The target is a putative ArsR family transcriptional regulator from Actinomycetota.

Target sequence: MSHADTTQPETQPEAPTPCCGGATRWLSVTDAAAHASRLAAIADPTRLQVMSIIANSPDGEVCACDFVEPLGKSQPTISHHLKVLAEAGIVEGDKRGRWVWYRLASGEVERLAATLTGVAGGEV

Starting binder sequence: SPDEEELREIFEEIQQQKINIAALYQEFAEQGGEMTPEKREMFDDAYDELYDLEREYEELRDRIA

Backbone model:
């Protein structure tokens, strides 16, 4: 009578050994995901028009109500686009009384441009 | 008074938001297609704004009553 205890060799993975200064020369998964999220926020015709209107305004900011006429979209549609841009950090809202005023986030357009340059083999 | 003027302004915003919601329905009717999660979020946000304005109106009116 045998108790054939199967050997269940359990191979436990050893803890990963950190590579000595072995930073990769390409984007991390985390950085790629963050860049993709911000780029996706601007990849829409209406949202690019919103950004253009803000950039060309005399004071660099525009009241949320003033997008309806030039874009021919309802206010809820405009508010949706502003929300998408704001959540991605592309624009910033400032409530003044009953109205929210929007501006491009400082330096963010430049960072988006630098991101594309960096992805294409710019600075490592 | 400043509070009574603010009440009037909020009331006008409520009426305008009802018009905005109707315009959103019209936009989606003209586009056609299915009720997507994005479209539902847009309606939900618009109604939430309306309900917030209505609460703001009632709270201010009660405060100055």
């Amino acid at each position: 009578m045998s108790h054939a205890d199967t050997t269940q060799p359990e191979t436990q993975p050893e803890a990963p050994t950190p590579c000595c200064g072995g930073a990769t020369r390409w984007l991390s998964v985390t950085d790629a995901a963050a860049h993709a999220s911000r780029l996706a926020a601007i990849a829409d015709p209406t949202r690019l028009q919103v950004m253009s209107i803000i950039a060309n305004s005399p004071d660099g900011e525009v009241c949320a109500c003033d997008f309806v006429e030039p874009l021919g979209k309802s206010q809820p549609t405009i508010s949706h686009h502003l929300k998408v841009l704001a959540e991605a950090g592309i624009v910033e809202g400032d409530k003044r009384g009953r109205w929210v005023w929007y501006r491009l986030a400082s330096g963010e357009v430049e960072r988006l441009a630098a991101t594309l340059t960096g992805v294409a083999g710019g600075e490592v | 008074s400043p509070d009574e003027e603010e009440l009037r302004e909020i009331f006008e915003e409520i009426q305008q938001q009802k018009i905005n919601i109707a315009a959103l329905y019209q936009e989606f009717a003209e586009q056609g297609g299915e009720m997507t999660p994005e479209k539902r979020e847009m309606f939900d946000d618009a109604y939430d704004e309306l309900y917030d304005l209505e609460r703001e109106y009632e709270e201010l009116r009660d405060r100055i009553a």

All structures and binding effects described here are computer predictions, not measurements.

Is mutating the binder's Glu27 to Leu and Glu56 to Leu predicted to strengthen or weaken binding to the target? It is predicted to weaken it. In the starting design, Glu27 on the first helix hydrogen bonds to the target's Ser74, including its backbone, and to Thr77. Glu56 on the second helix forms a salt bridge with the target's Arg98. Leucine side chains can do neither job, and the binder settles differently, with Leu27 against the target's Val29 and Leu56 against Pro76, Thr77 and His80.

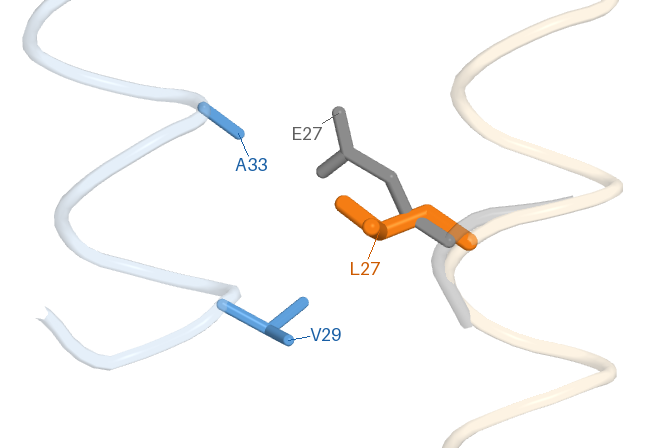
Glu27 to Leu near the target's Val29 and Ala33, with the old binder laid onto the new pose, the old side chain gray, the new one orange and target residues blue. The close-ups each come from a single predicted structure, whose polar contacts are dashed; a bond that most other predictions lack is treated as absent in the text.

Weaker or stronger in prediction: the binder with only Glu56 to Leu? Weaker than the starting design. The salt bridge to the target's Arg98 disappears, and Leu56 finds no lasting contact in exchange. This suggests that the charge pairing is useful.

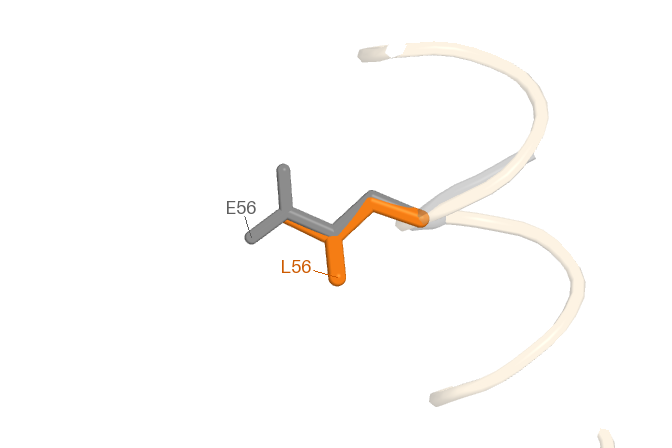
Glu56 to Leu, with the old binder laid onto the new pose and no target residue close enough to draw.

True or false: with Leu24 to Ile, Glu27 to Arg and Glu56 to Ile, the binder is predicted to bind less tightly than the best design so far. True, and by a wide margin. The variant has no reliable placement on the target. Leu24, on the first helix, originally rests against the target's Pro76, and isoleucine changes the shape of that side chain. Arginine reverses the charge at 27, and Ile56 cannot form a salt bridge. Any of these could contribute.

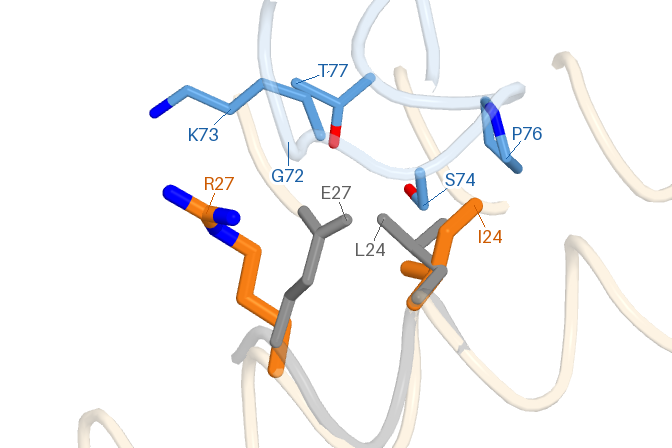
Glu27 to Arg and Leu24 to Ile, laid onto the earlier design's pose beside the target's Gly72, Lys73, Ser74, Pro76 and Thr77.

Is the variant with Glu13 to Lys and Glu27 to Arg predicted to be worse at binding than the best design so far? Yes, much worse, and its position on the target is uncertain. Glu13, on the first helix, lies against the target's Arg98 and forms a salt bridge with it, so lysine would set like charges together. Arg27 cannot accept hydrogen bonds as glutamate does, and would bring positive charge near the target's Lys73. This trial cannot separate the effects.

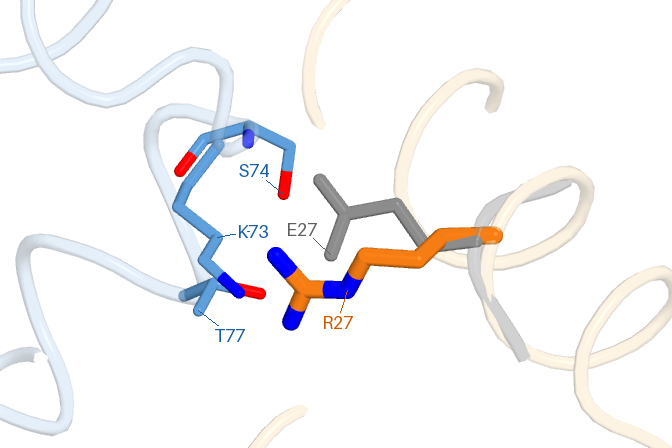
Glu27 to Arg, laid onto the earlier design's pose beside the target's Lys73, Ser74 and Thr77.

Are Leu24 to Gln and Glu56 to Gly together predicted to strengthen or weaken binding? They are predicted to weaken it greatly, leaving no dependable model of the complex. Glutamine puts a polar group where leucine covers the nonpolar ring of the target's Pro76. Glycine removes the partner for Arg98 at 56 and tends to loosen helices. Either may be responsible.

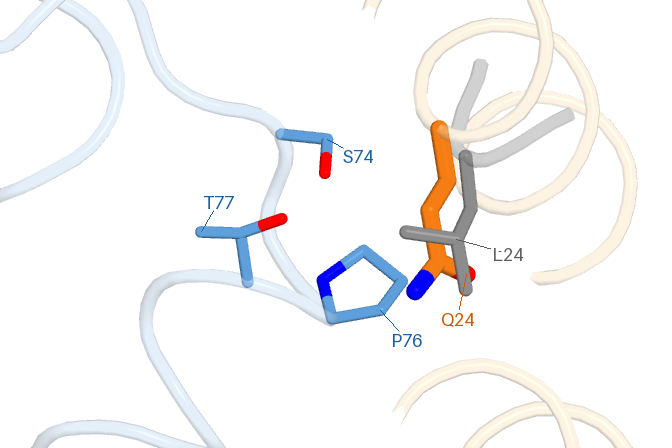
Leu24 to Gln, shown with the target's Ser74, Pro76 and Thr77.

Weaker or stronger in prediction: the binder with Glu13 to Ala? Stronger, and this becomes the best design so far. Glu13's packing and salt bridge with the target's Arg98 give way to a mere graze from alanine, so the contacts do not explain the gain. Alanine suits helices, which may help. Later trials keep Ala13.

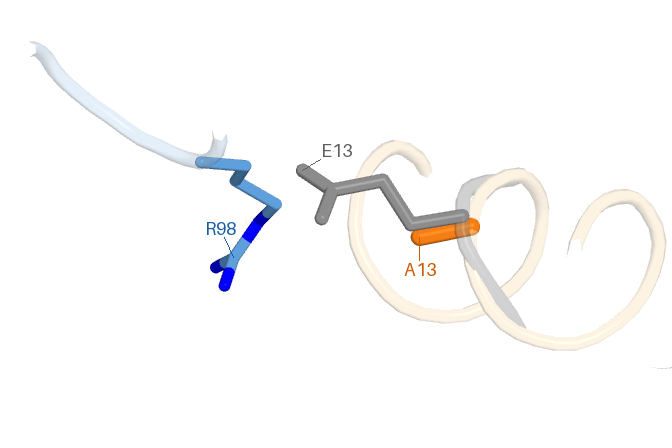
Glu13 to Ala, shown with the target's Arg98.

True or false: the Glu38 to Leu variant is predicted to bind less tightly than the best design so far. True. Glu38, near the start of the second helix, both leans on the target's His80 and hydrogen bonds to it. Leucine keeps the packing but loses the bond, which suggests that covering the histidine is not enough here.

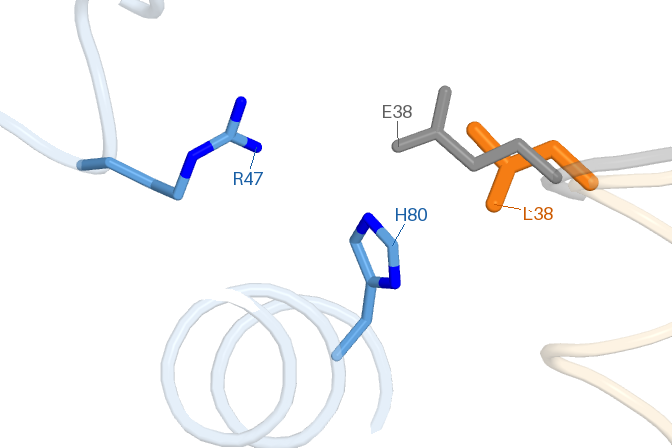
Glu38 to Leu, shown with the target's Arg47 and His80.

Is the Glu56 to Asp variant expected to be worse at binding than the best design so far? Yes, it is worse. Aspartate keeps the negative charge but is one carbon shorter, and the salt bridge with the target's Arg98 is lost with nothing stable in its place. Taken with the leucine result, this suggests that position 56 needs both charge and reach.

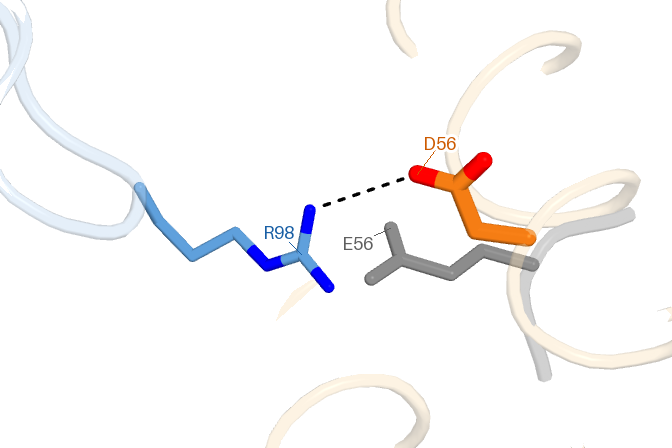
Glu56 to Asp, shown with the target's Arg98.

Are Glu6 to Asp and Glu27 to Gln together predicted to strengthen or weaken binding? They are predicted to weaken it sharply, and the binder cannot be placed with confidence. Glu6, early in the first helix, only brushes the target's Arg98. Glu27 packs against the target's Lys73 and Thr77 and hydrogen bonds to Ser74 and Thr77. Losing its charge is a plausible cause, but aspartate also favors helices less than glutamate and may share the blame.

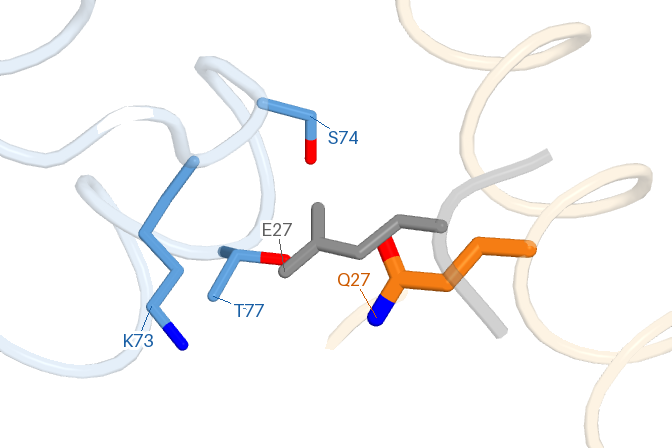
Glu27 to Gln, shown with the target's Lys73, Ser74 and Thr77.

Weaker or stronger in prediction: the binder with Asn20 to Leu, Glu27 to Gly and Phe28 to Val? Far weaker, with no trustworthy arrangement on the target. All three mutations lie on the first helix. Before them, Asn20 rests against the target's Gln75 and Pro76, while Phe28 scarcely reaches Thr77. Glycine removes the whole hydrogen-bonding side chain at 27, a likely cost, though the other mutations cannot be cleared.

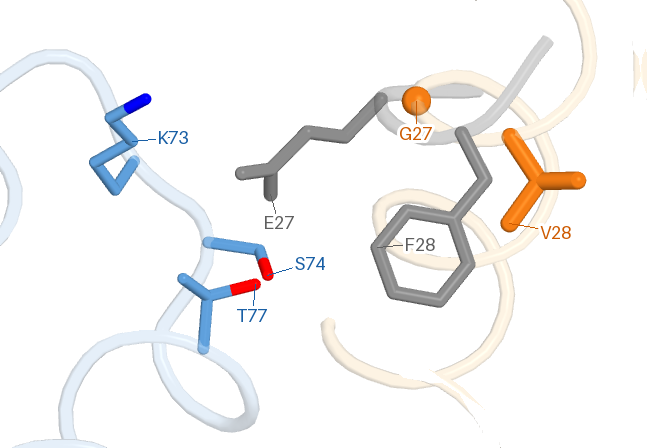
Glu27 to Gly and Phe28 to Val, laid onto the earlier design's pose beside the target's Lys73, Ser74 and Thr77.

True or false: with Ala23 to Asp and Lys39 to Arg, the binder is predicted to bind less tightly than the best design so far. False; it is predicted to bind more tightly, and both mutations are carried forward. Position 23, on the first helix, just skims the target's Ser74 before and after. Position 39, on the second, has no persistent target contact with either side chain. The contacts give no reason for the gain.

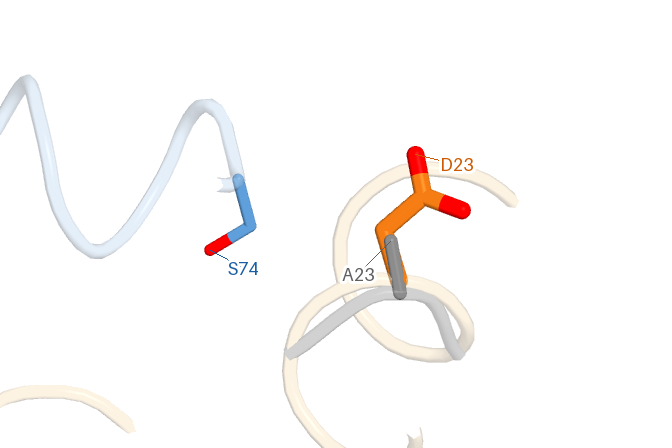
Ala23 to Asp, shown with the target's Ser74.

Is the Met42 to Ile variant predicted to be worse at binding than the best design so far? No, it is better, and Ile42 is kept. Met42, on the second helix, packs against the target's Thr77 and His80. Isoleucine holds those contacts and adds Pro76, while the binder's Glu27 gains packing against the target's Lys73. A branched, less flexible nonpolar side chain seems to fit this face of the target helix more snugly.

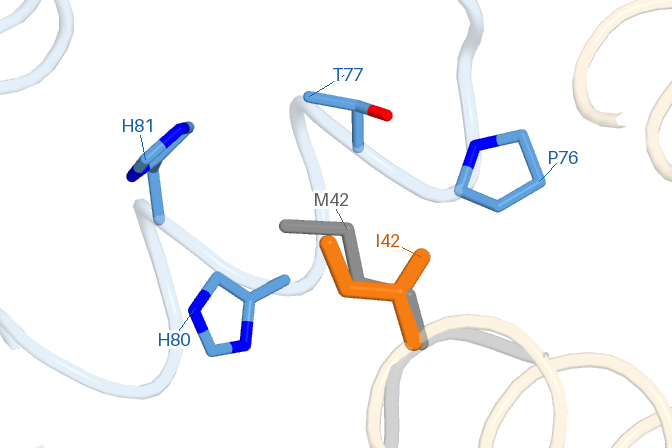
Met42 to Ile, shown with the target's Pro76, Thr77, His80 and His81.

Are Leu24 to Ala, Gln31 to Glu and Glu54 to Ile together predicted to strengthen or weaken binding? They are predicted to strengthen it, and all three join the best design so far. Ala24 still packs against the target's Pro76 despite its small size. At the end of the first helix, Gln31's faint contact with the target's Lys73 becomes a salt bridge from Glu31. Position 54, on the second helix, has no regular contact either way, and the binder's Arg39 gains a hydrogen bond to the target's Thr77. The new polar contacts could explain the gain, but no single mutation can be credited.

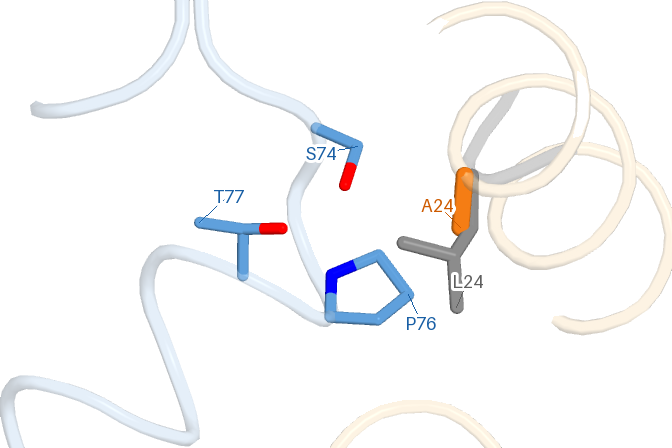
Leu24 to Ala, shown with the target's Ser74, Pro76 and Thr77.

Weaker or stronger in prediction: the binder with Glu27 to Gln and Ala46 to Ile? Much weaker, with no convincing position on the target. Glutamine removes the charge from the side chain bonded to the target's Ser74 and Thr77. Ala46, on the second helix, already sits against the target's Pro76, so the bulkier isoleucine may crowd it.

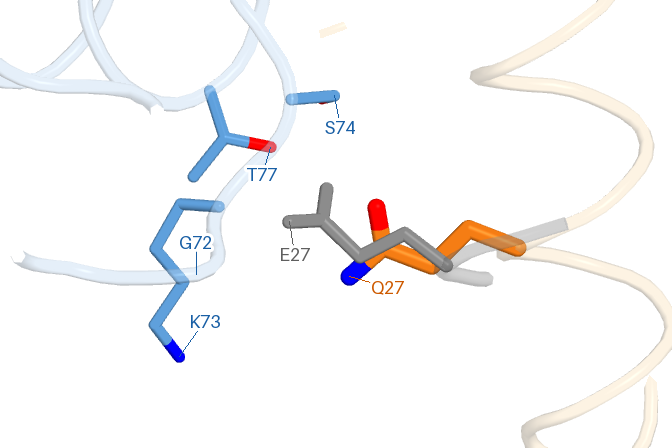
Glu27 to Gln, shown with the target's Gly72, Lys73, Ser74 and Thr77.

True or false: with Glu27 to Gln alone, the binder is predicted to bind less tightly than the best design so far. True. Gln27 keeps the hydrogen bonds to the target's Ser74 and Thr77, but its packing shifts from those residues to Lys73. The binder's Arg39 loses its bond to Thr77, while its Glu41 gains packing against the target's His80. A neutral amide probably makes weaker hydrogen bonds here than a charged carboxylate. The loss is smaller than in the previous trial, suggesting that Ile46 adds harm there.

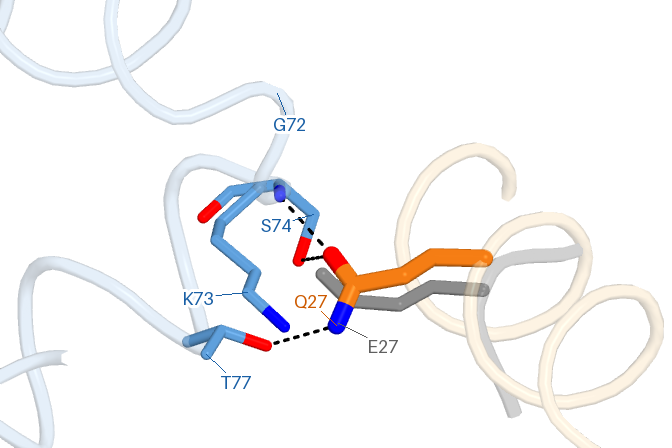
Glu27 to Gln as a single mutation, shown with the target's Gly72, Lys73, Ser74 and Thr77.

Is the Ile42 to Ser variant predicted to be worse at binding than the best design so far? Yes, far worse. Serine still touches the target's His80 and hydrogen bonds to the backbone of Pro76, but isoleucine's packing against Pro76 and Thr77 is gone. The binder's Glu27 also stops packing against Thr77. The new bond apparently cannot make up for the lost nonpolar bulk.

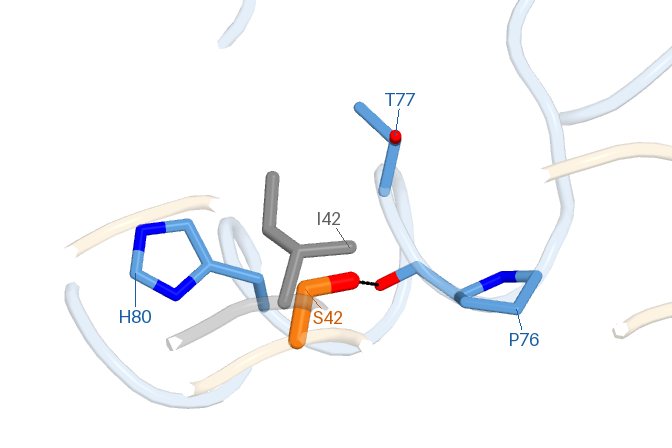
Ile42 to Ser, shown with the target's Pro76, Thr77 and His80.

The best design overall carries Glu13 to Ala, Ala23 to Asp, Leu24 to Ala, Gln31 to Glu, Lys39 to Arg, Met42 to Ile and Glu54 to Ile. It is predicted to bind far better than the starting design, and its interface is modelled with confidence.

Final binder sequence: SPDEEELREIFEAIQQQKINIADAYQEFAEEGGEMTPERREIFDDAYDELYDLIREYEELRDRIA

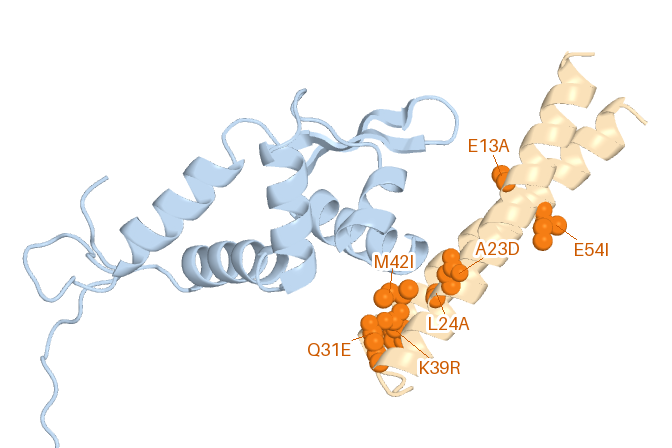
The whole final complex, with the target pale blue, the binder pale orange and the side chains that differ from the start as orange spheres.

For this target, the predictions favor close packing around its Pro76, Thr77 and His80. Binder position 42 does best with isoleucine, ahead of methionine and far ahead of serine. The binder's Asn20, Ala24 and Ala46 also rest against Pro76, though none of these positions is tested alone.

Around that patch, the predictions favor acidic side chains. The binder's Glu27 bonds to the target's Ser74 and Thr77, and Glu56 reaches Arg98. Glu38 bonds to His80 and, in the final design, pairs with the target's Arg47, despite lying close to its like-charged Asp44. The binder's Glu31 pairs with Lys73, its Glu41 and Asp45 pair with Lys83, and its Arg39 bonds to Thr77, although their separate contributions are unknown.

The predictions argue against replacing Glu27, even with glutamine, against shortening Glu56, against leucine at 38 or 56, against a small polar residue at 42 and, more tentatively, against extra bulk at 46. Not every salt bridge needs keeping, however: at binder position 13, they favor alanine over glutamate.